# Substitutions in a nanobody against a Streptomyces STAS domain-containing protein

The target was a STAS domain-containing protein from an unclassified Streptomyces.

Target sequence: MANDETAPPPIPVIRPSGDLDLHTISPFAAELQQLCTQHSAVIVDLAGVTFGDSMFLNQIIAAEKLTDLRLINIPEVIDRVFALTTMYDILTIYPTLQAARNNPPRSGDMG

Starting nanobody, numbered sequentially rather than by an antibody scheme: QVQLQESGGGLVQPGGSLRLSCAASGRTSSILASSWFRQAPGKEREFVATAAWDTDETFYADSVQGRFTVSRDNAKNTVYLQMNSLKPEDTAVYYCAIADKLSSDRYKSYWGQGTQVTVSS

A model of the two together, with the target as the first chain:
């Protein structure tokens, strides 16, 4: 059964994996940028990420400015980076994919 | 509670050096890390460098690795960014930030007002 009376499309999910550094970041960066320009919200599932450096961090910062960026499944190595770099003040983390898809916009997005 | 003030910016020729300072005033609980960010006109704010205070681990953007060094002077409540071999693409307003650990799972961040660095021949 389809509901076709203008229901919004599902929020897209991007699932990078492995190390995200200077040598490996380009496919993730390109896909993320494309999704951010095409959608008002984007979900990033970080469960498969094993390393993130400044390239990864700057992609996340840029994406957060472009769209309602929603993060799930933060691995311990990424959690450390986000804590050290004050990112938890600006990032939106959801406990599950369902929560990330269904919750209303953050209050700061309306500014 | 905590105020951060950056200083040390200015105009410098390519290949030159500058040392930025970020003085913290007010009360902190337990500083976890200090960070530097920068923003050029018309561009997104980007990460530059972080020093973790609990482990002394440092973390740099690839674009500045080997040219920039973070340090601190705990007696003066001041953190520094030594910038060497400056390039025109380093031109930006530089911001310092501090992550203050309030409890085992609570943090408060503070940001400075920024200091302009211009690298131009």
């Amino acid at each position: 059964m389809a509901n076709d009376e203008t229901a919004p499309p599902p929020i897209p999910v991007i699932r990078p994996s492995g190390d995200l550094d200077l040598h490996t970041i380009s496919p993730f960066a390109a896909e993320l940028q494309q999704l951010c320009t095409q959608h008002s919200a984007v979900i990033v599932d970080l469960a498969g990420v094993t390393f993130g450096d400044s390239m990864f961090l700057n992609q996340i910062i840029a994406a957060e400015k472009l769209t309602d960026l929603r993060l799930i499944n933060i691995p311990e190595v990424i959690d450390r980076v986000f804590a050290l770099t004050t990112m938890y003040d600006i990032l939106t983390i959801y406990p599950t994919l369902q929560a990330a898809r269904n919750n209303p916009p953050r209050s700061g997005d309306m500014g | 509670q905590v105020q951060l003030q950056e200083s040390g910016g200015g105009l410098v020729q390519p290949g030159g050096s500058l040392r930025l300072s970020c003085a913290a005033s007010g009360r902190t609980s337990s500083i976890l890390a200090s960070s530097w960010f920068r923003q050029a006109p018309g561009k997104e704010r980007e990460f530059v460098a972080t020093a973790a205070w609990d482990t002394d681990e440092t973390f740099y953007a690839d674009s500045v690795q080997g040219r920039f060094t973070v340090s601190r002077d705990n007696a003066k409540n001041t953190v520094y960014l030594q910038m060497n071999s400056l390039k025109p693409e380093d031109t930006a307003v530089y911001y310092c930030a501090i992550a203050d650990k309030l409890s085992s799972d609570r943090y408060k961040s503070y940001w400075g007002q920024g200091t302009q660095v211009t690298v131009s021949s």

All structures and binding effects described here were computed, not measured.

## The CDR2 and CDR3 contacts

Step 1 was T55→D + F59→N, both in the binder's CDR2. T55 had made a hydrogen bond to target R80, and F59 had rested against target D53. Given this pair, the model expected greatly diminished binding, so the starting design remained the running best. The variant could not be placed reliably on the target. Losing an aromatic surface may have hurt, as may adding another acid to an already acidic loop, but the effects could not be separated.

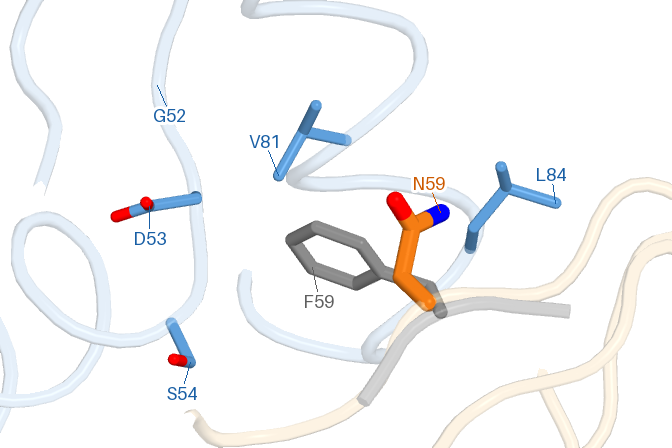
Binder F59→N near target D53, S54, V81 and L84, with the old side chain gray, the new one orange and target residues blue. Each close-up shows one of several predicted models, with close polar atoms joined by dashes; the text follows the consensus of the predictions, so the two can differ.

Step 2 was A99→L in CDR3, where alanine had only grazed target A83, L84 and T86. What this did, basically, was boost predicted binding, and it was carried forward. Leucine settled against target A83 and the binder shifted. Framework F37 gained target T86, while F47 gained target I61 and M87 but lost its backbone hydrogen bond to N58. Binder L32 left target A83, and binder D62 escaped the like charge of target D53. The benefit may have come from this wider reseating.

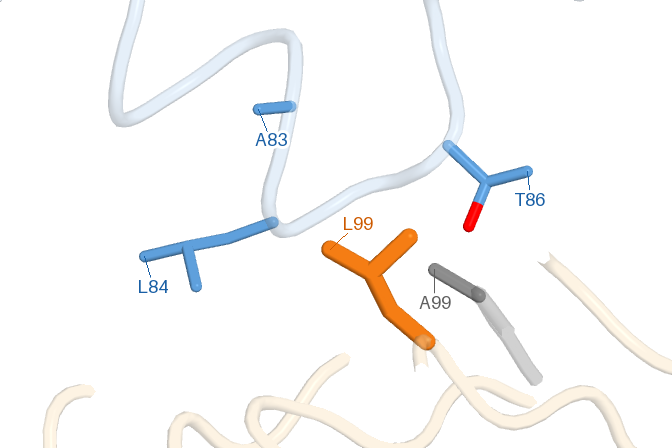
Binder A99→L beside target A83, L84 and T86.

Step 3 was D56→P, at a CDR2 position with no lasting target contact. Placed in the running best, it seemed favorable to modelled binding, and it was kept. Proline made no lasting contact either, so contacts did not explain the gain. Its ring restricts the backbone, which might have steadied the loop facing target R80.

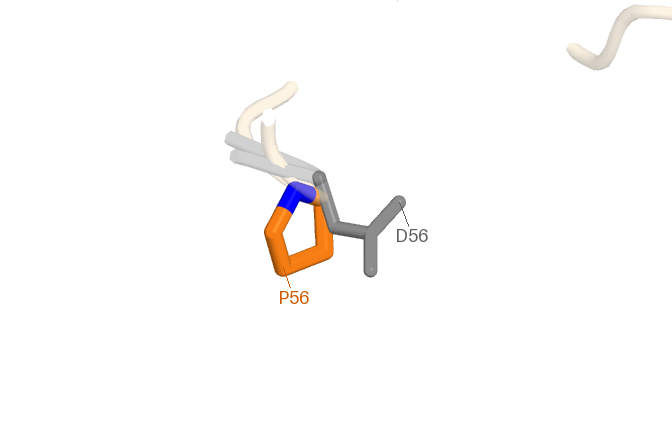
Binder D56→P, with no target residue close enough to be drawn.

Step 4 was S109→P in CDR3, replacing a serine that had hydrogen-bonded to target D89. With this engineered into the binder, the target was predicted to find it a tighter partner, and P109 joined L99 and P56 in the running best. The proline lay against target T86. An exposed hydrogen bond is often worth little because water competes for it, so trading one for packing and a stiffer backbone plausibly paid off.

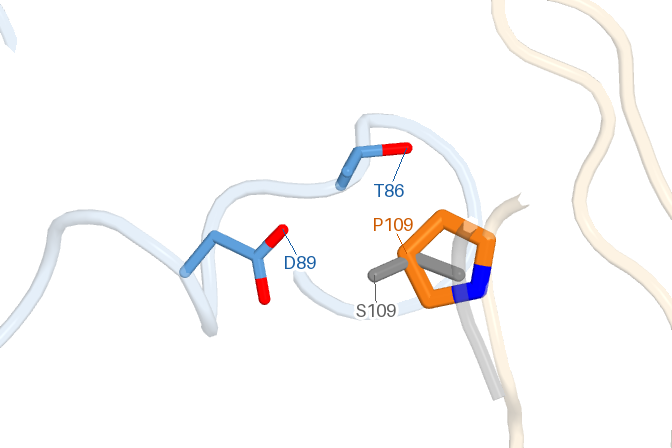
Binder S109→P beside target T86 and D89.

## Around target R80, A83 and L84

Step 5 was T50→L + Y107→L. In CDR2, T50 had sat against target L84 and T85, and in CDR3, Y107 had leaned on target A83. With both leucines in place, predicted binding was far weaker than for the running best, and neither was kept. No dependable complex emerged. Leucine may have fitted poorly where a small polar residue had been, although losing the tyrosine could also have mattered.

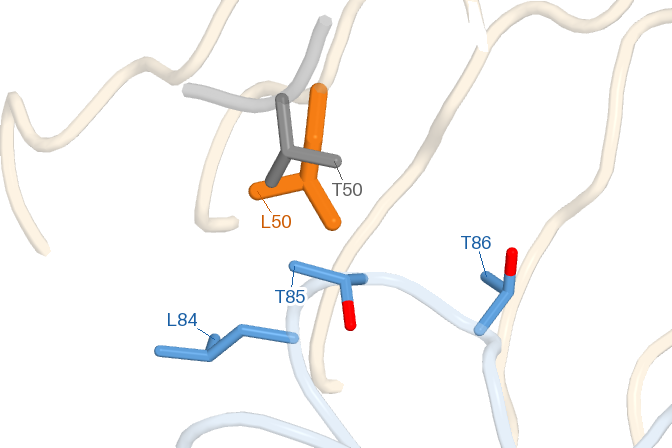
Binder T50→L beside target L84, T85 and T86.

Step 6, T50→Y, changed only the threonine lying against target L84 and T85. Introducing it sharply decreased the binder's computed affinity, so T50 stayed. Tyrosine reached target R80, V81 and L84, and the binder moved. Some new contacts formed, including binder S35 and F37 with target L84, but binder A33, F37 and F47 lost target L84, M87 and L57, respectively. The ring probably did not fit the threonine's site and made its own contacts at its neighbors' expense.

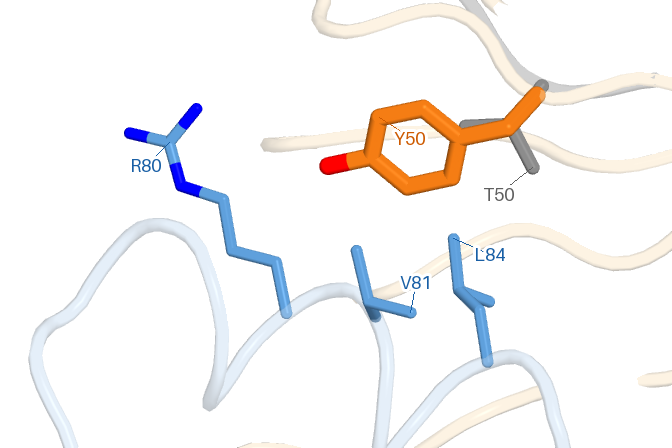
Binder T50→Y with target R80, V81 and L84, the old binder laid onto the new pose.

Step 7 was D54→K + P109→V. Binder D54, in CDR2, had formed a salt bridge with target R80, and P109 had contacted target T86. Given these substitutions, the model expected much poorer binding, and both were dropped. It found no trustworthy arrangement of the two proteins. Lysine would put a positive charge near arginine, and valine would loosen the CDR3 backbone, so either could have contributed.

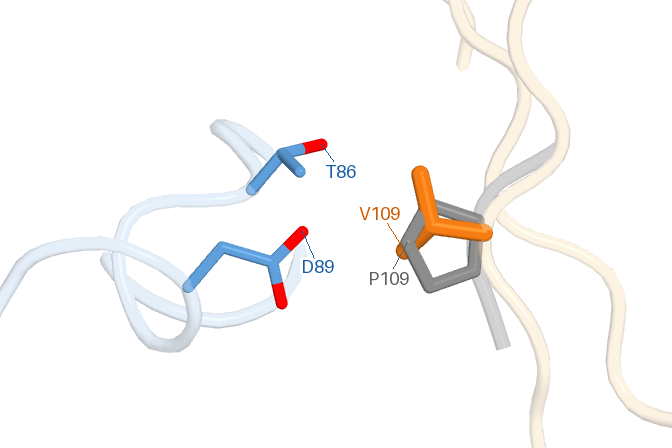
Binder P109→V with target T86 and D89, the variant laid onto the earlier design's pose.

Step 8 was L32→V + D54→H. In CDR1, L32 had only brushed target L84, while D54 had paired with target R80. In essence, the two substitutions greatly reduced predicted binding, and the running best stood. The variant's position was too uncertain to assign contacts. Histidine is mostly neutral and would be a poor salt-bridge partner for arginine, but D54 was never changed alone, so its importance remained an inference.

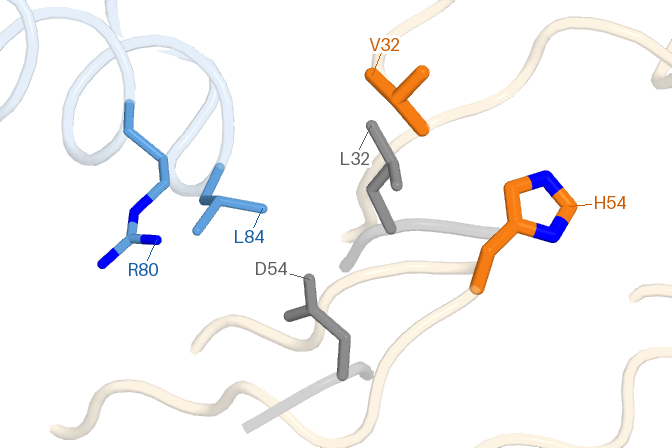
Binder L32→V + D54→H beside target R80 and L84.

Step 9 was L99→A + K108→P, both in CDR3. L99 had rested on target A83, and K108 had held no persistent contact. In the running best, this pair appeared favorable to computed binding, and both were carried forward, undoing the substitution from step 2. A99 lightly touched target A83 and T86, and P108 just reached target D89. Binder L32 now pressed on target A83 and L84, and F59 gained target L84, while binder Y107 and W111 lost target A83 and T86, respectively. Closer packing around L84 may explain the gain, but neither substitution could be credited alone.

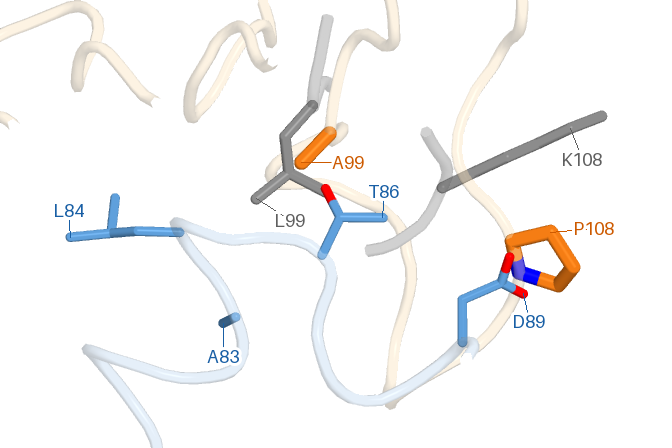
Binder L99→A + K108→P beside target A83, L84, T86 and D89.

## The side chains surrounding target L84 and T85

Step 10 was F59→N + P108→Y. By now binder F59 spanned target D53, L57, V81, L84 and T85, whereas P108 only skimmed target D89. Once these were engineered in, the target was expected to find the binder a far looser partner, and neither was retained. No reliable binding geometry was found. Asparagine could hardly cover the same largely nonpolar patch, but as in step 1, a second substitution clouded the cause.

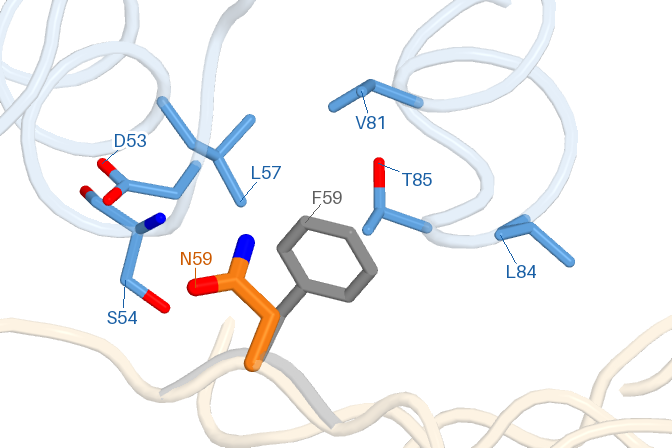
Binder F59→N with target D53, L57, V81, L84 and T85, the variant laid onto the earlier design's pose.

Step 11 was S35→A in CDR1, where serine had made glancing contact with target L84, T85 and T86. With alanine in place, modelled binding was much weaker than for the running best, so serine stayed. Alanine grazed only target T86, while binder T50 gained a hydrogen bond to the backbone of target L84 and binder E57 also met L84. These contacts did not account for so large a loss. The hydroxyl may have suited the polar groups around the target's two threonines.

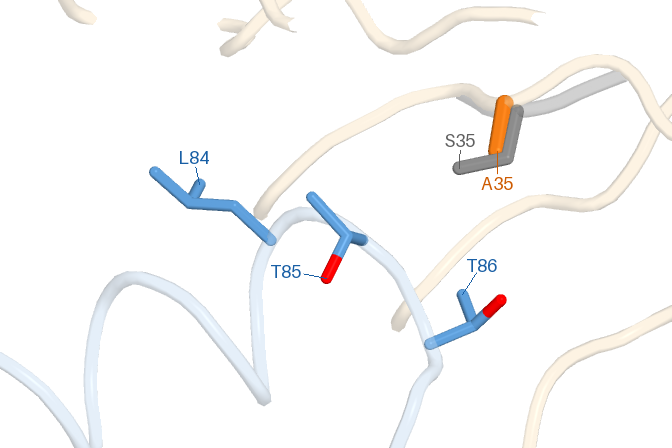
Binder S35→A beside target L84, T85 and T86.

Step 12 was L32→I, at a CDR1 leucine that had lain against target A83 and L84. Introducing the isomer left predicted affinity essentially unchanged, and the running best kept leucine. Isoleucine held target L84 but not A83. Elsewhere, binder F59 lost target L84 and binder W111 gained target T86. The position apparently tolerated a different shape of similar size and hydrophobicity.

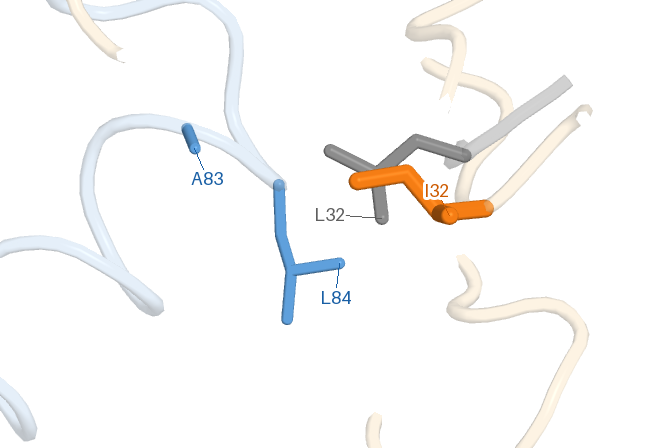
Binder L32→I beside target A83 and L84.

Step 13 was F59→M, replacing only the ring that covered target D53, L57, V81, L84 and T85. Given methionine there, the model expected severely diminished binding, and F59 was retained. The variant had no well-defined placement. Methionine is hydrophobic but slender and flexible, which suggested that this patch needed the broad, rigid face of phenylalanine. That reading also fitted both variants carrying asparagine here.

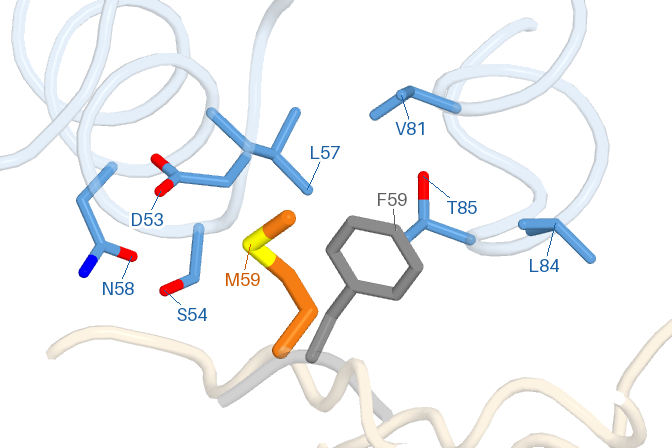
Binder F59→M beside target D53, L57, V81, L84 and T85.

Step 14 was T50→V, exchanging a hydroxyl for a methyl group on the side chain that met target L84 and T85. What this did was reduce predicted binding drastically, and it was discarded. The model could not settle on a complex. Because valine is nearly the same shape as threonine, bulk alone was unlikely to explain this position's sensitivity, and the hydroxyl probably mattered.

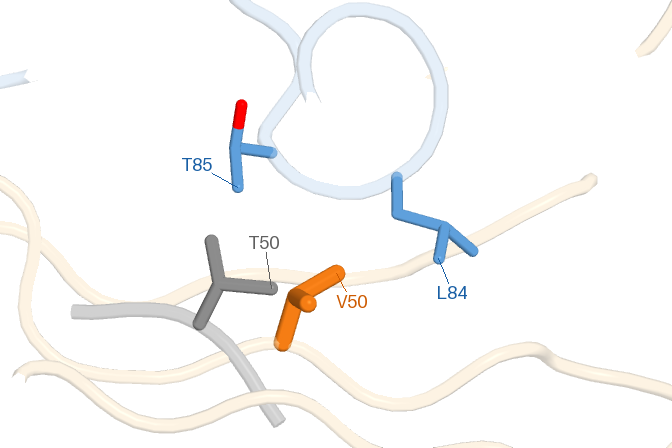
Binder T50→V beside target L84 and T85.

Step 15 was T50→N, putting an amide where threonine had contacted target L84 and T85. Placed in the running best, it seemed strongly unfavorable to computed binding, and threonine again remained. Asparagine hydrogen-bonded to the backbone of target L84 and still touched T85. Binder S35 gained a hydrogen bond to target T86 and P109 reached target D89, but F59 lost target L84. New hydrogen bonds were thus no guarantee of a gain. Taken together, the variants suggested that position 50 needed both threonine's compact shape and its hydroxyl.

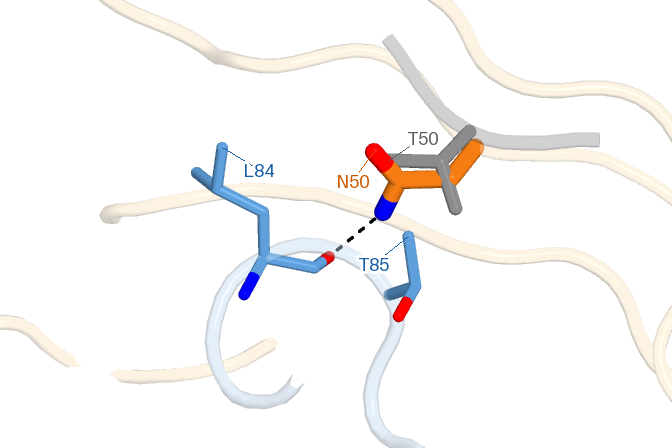
Binder T50→N beside target L84 and T85.

## Near target T86 and D89

Step 16 was P108→N, at the CDR3 proline that had just reached target D89. With asparagine engineered in, the target was predicted to find the binder a more or less unchanged partner, and the running best kept P108. Asparagine had no stable contact, although neighboring Y107 gained target Y88. Proline itself therefore seemed dispensable at this peripheral position.

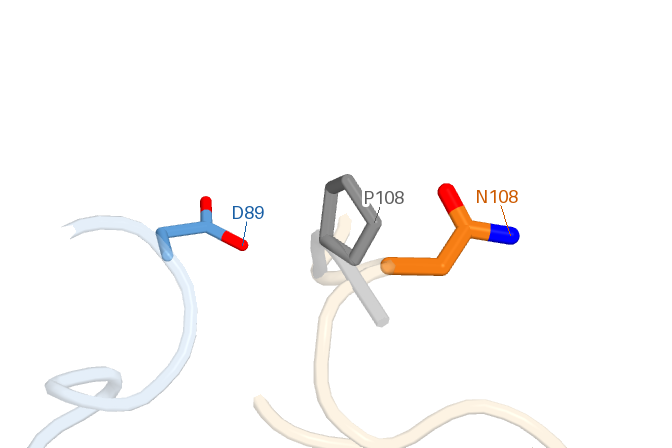
Binder P108→N near target D89.

Step 17 was S35→R, at the CDR1 serine lying in light contact with target L84, T85 and T86. With arginine in place, predicted binding was far weaker than for the running best, and it was not adopted. No credible complex was obtained. Since alanine had also fared badly, the site probably called for a side chain both small and polar. Light contact evidently did not mean that a position was free to change.

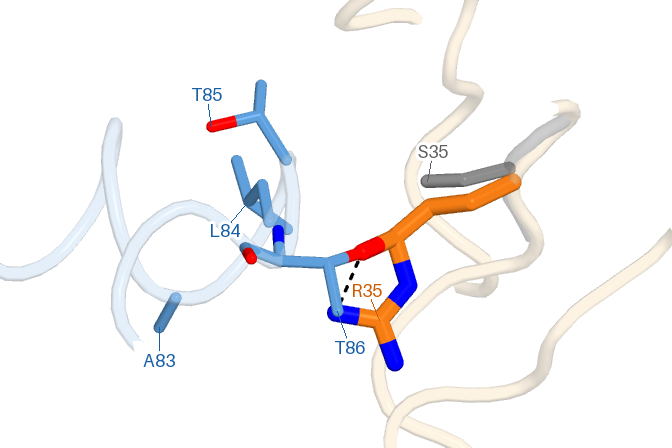
Binder S35→R beside target A83, L84, T85 and T86.

## The interface as a whole

The overall best design was the one from step 9, which differed from the start by D56→P + K108→P + S109→P. Its predicted binding was far better than that of the starting design, and its interface was modelled with confidence.

Final sequence: QVQLQESGGGLVQPGGSLRLSCAASGRTSSILASSWFRQAPGKEREFVATAAWDTPETFYADSVQGRFTVSRDNAKNTVYLQMNSLKPEDTAVYYCAIADKLSSDRYPPYWGQGTQVTVSS

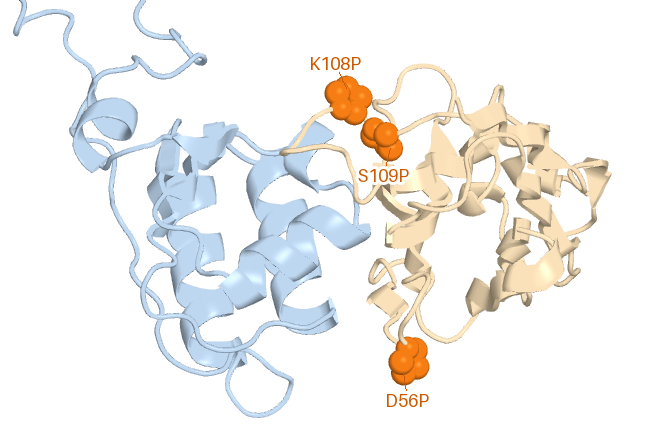
The whole final complex, with the target pale blue, the binder pale orange and the side chains that differ from the start as orange spheres.

The predictions favored a binder that surrounded target L84 with L32, A33, T50, A52 and F59, while framework F37 and F47 together covered target L57, I61 and T85 to M87. Polar contacts bordered this patch. Binder E57 and E46 formed salt bridges with target R80 and K65, respectively, the backbone of binder Y60 hydrogen-bonded to target S54 and N58, and binder D62 also bonded to N58. Binder E44 remained near the like charge of target E64.

On the binder, the preferred side chains were phenylalanine at 59, threonine at 50, serine at 35, and leucine or isoleucine at 32. Proline was favored at loop positions 56 and 109, while 108 accepted proline or asparagine. The predictions argued against removing the ring at 59, against enlarging the side chains at 35 and 50 or taking away their hydroxyls, and, less certainly, against replacing the acid at 54 near target R80.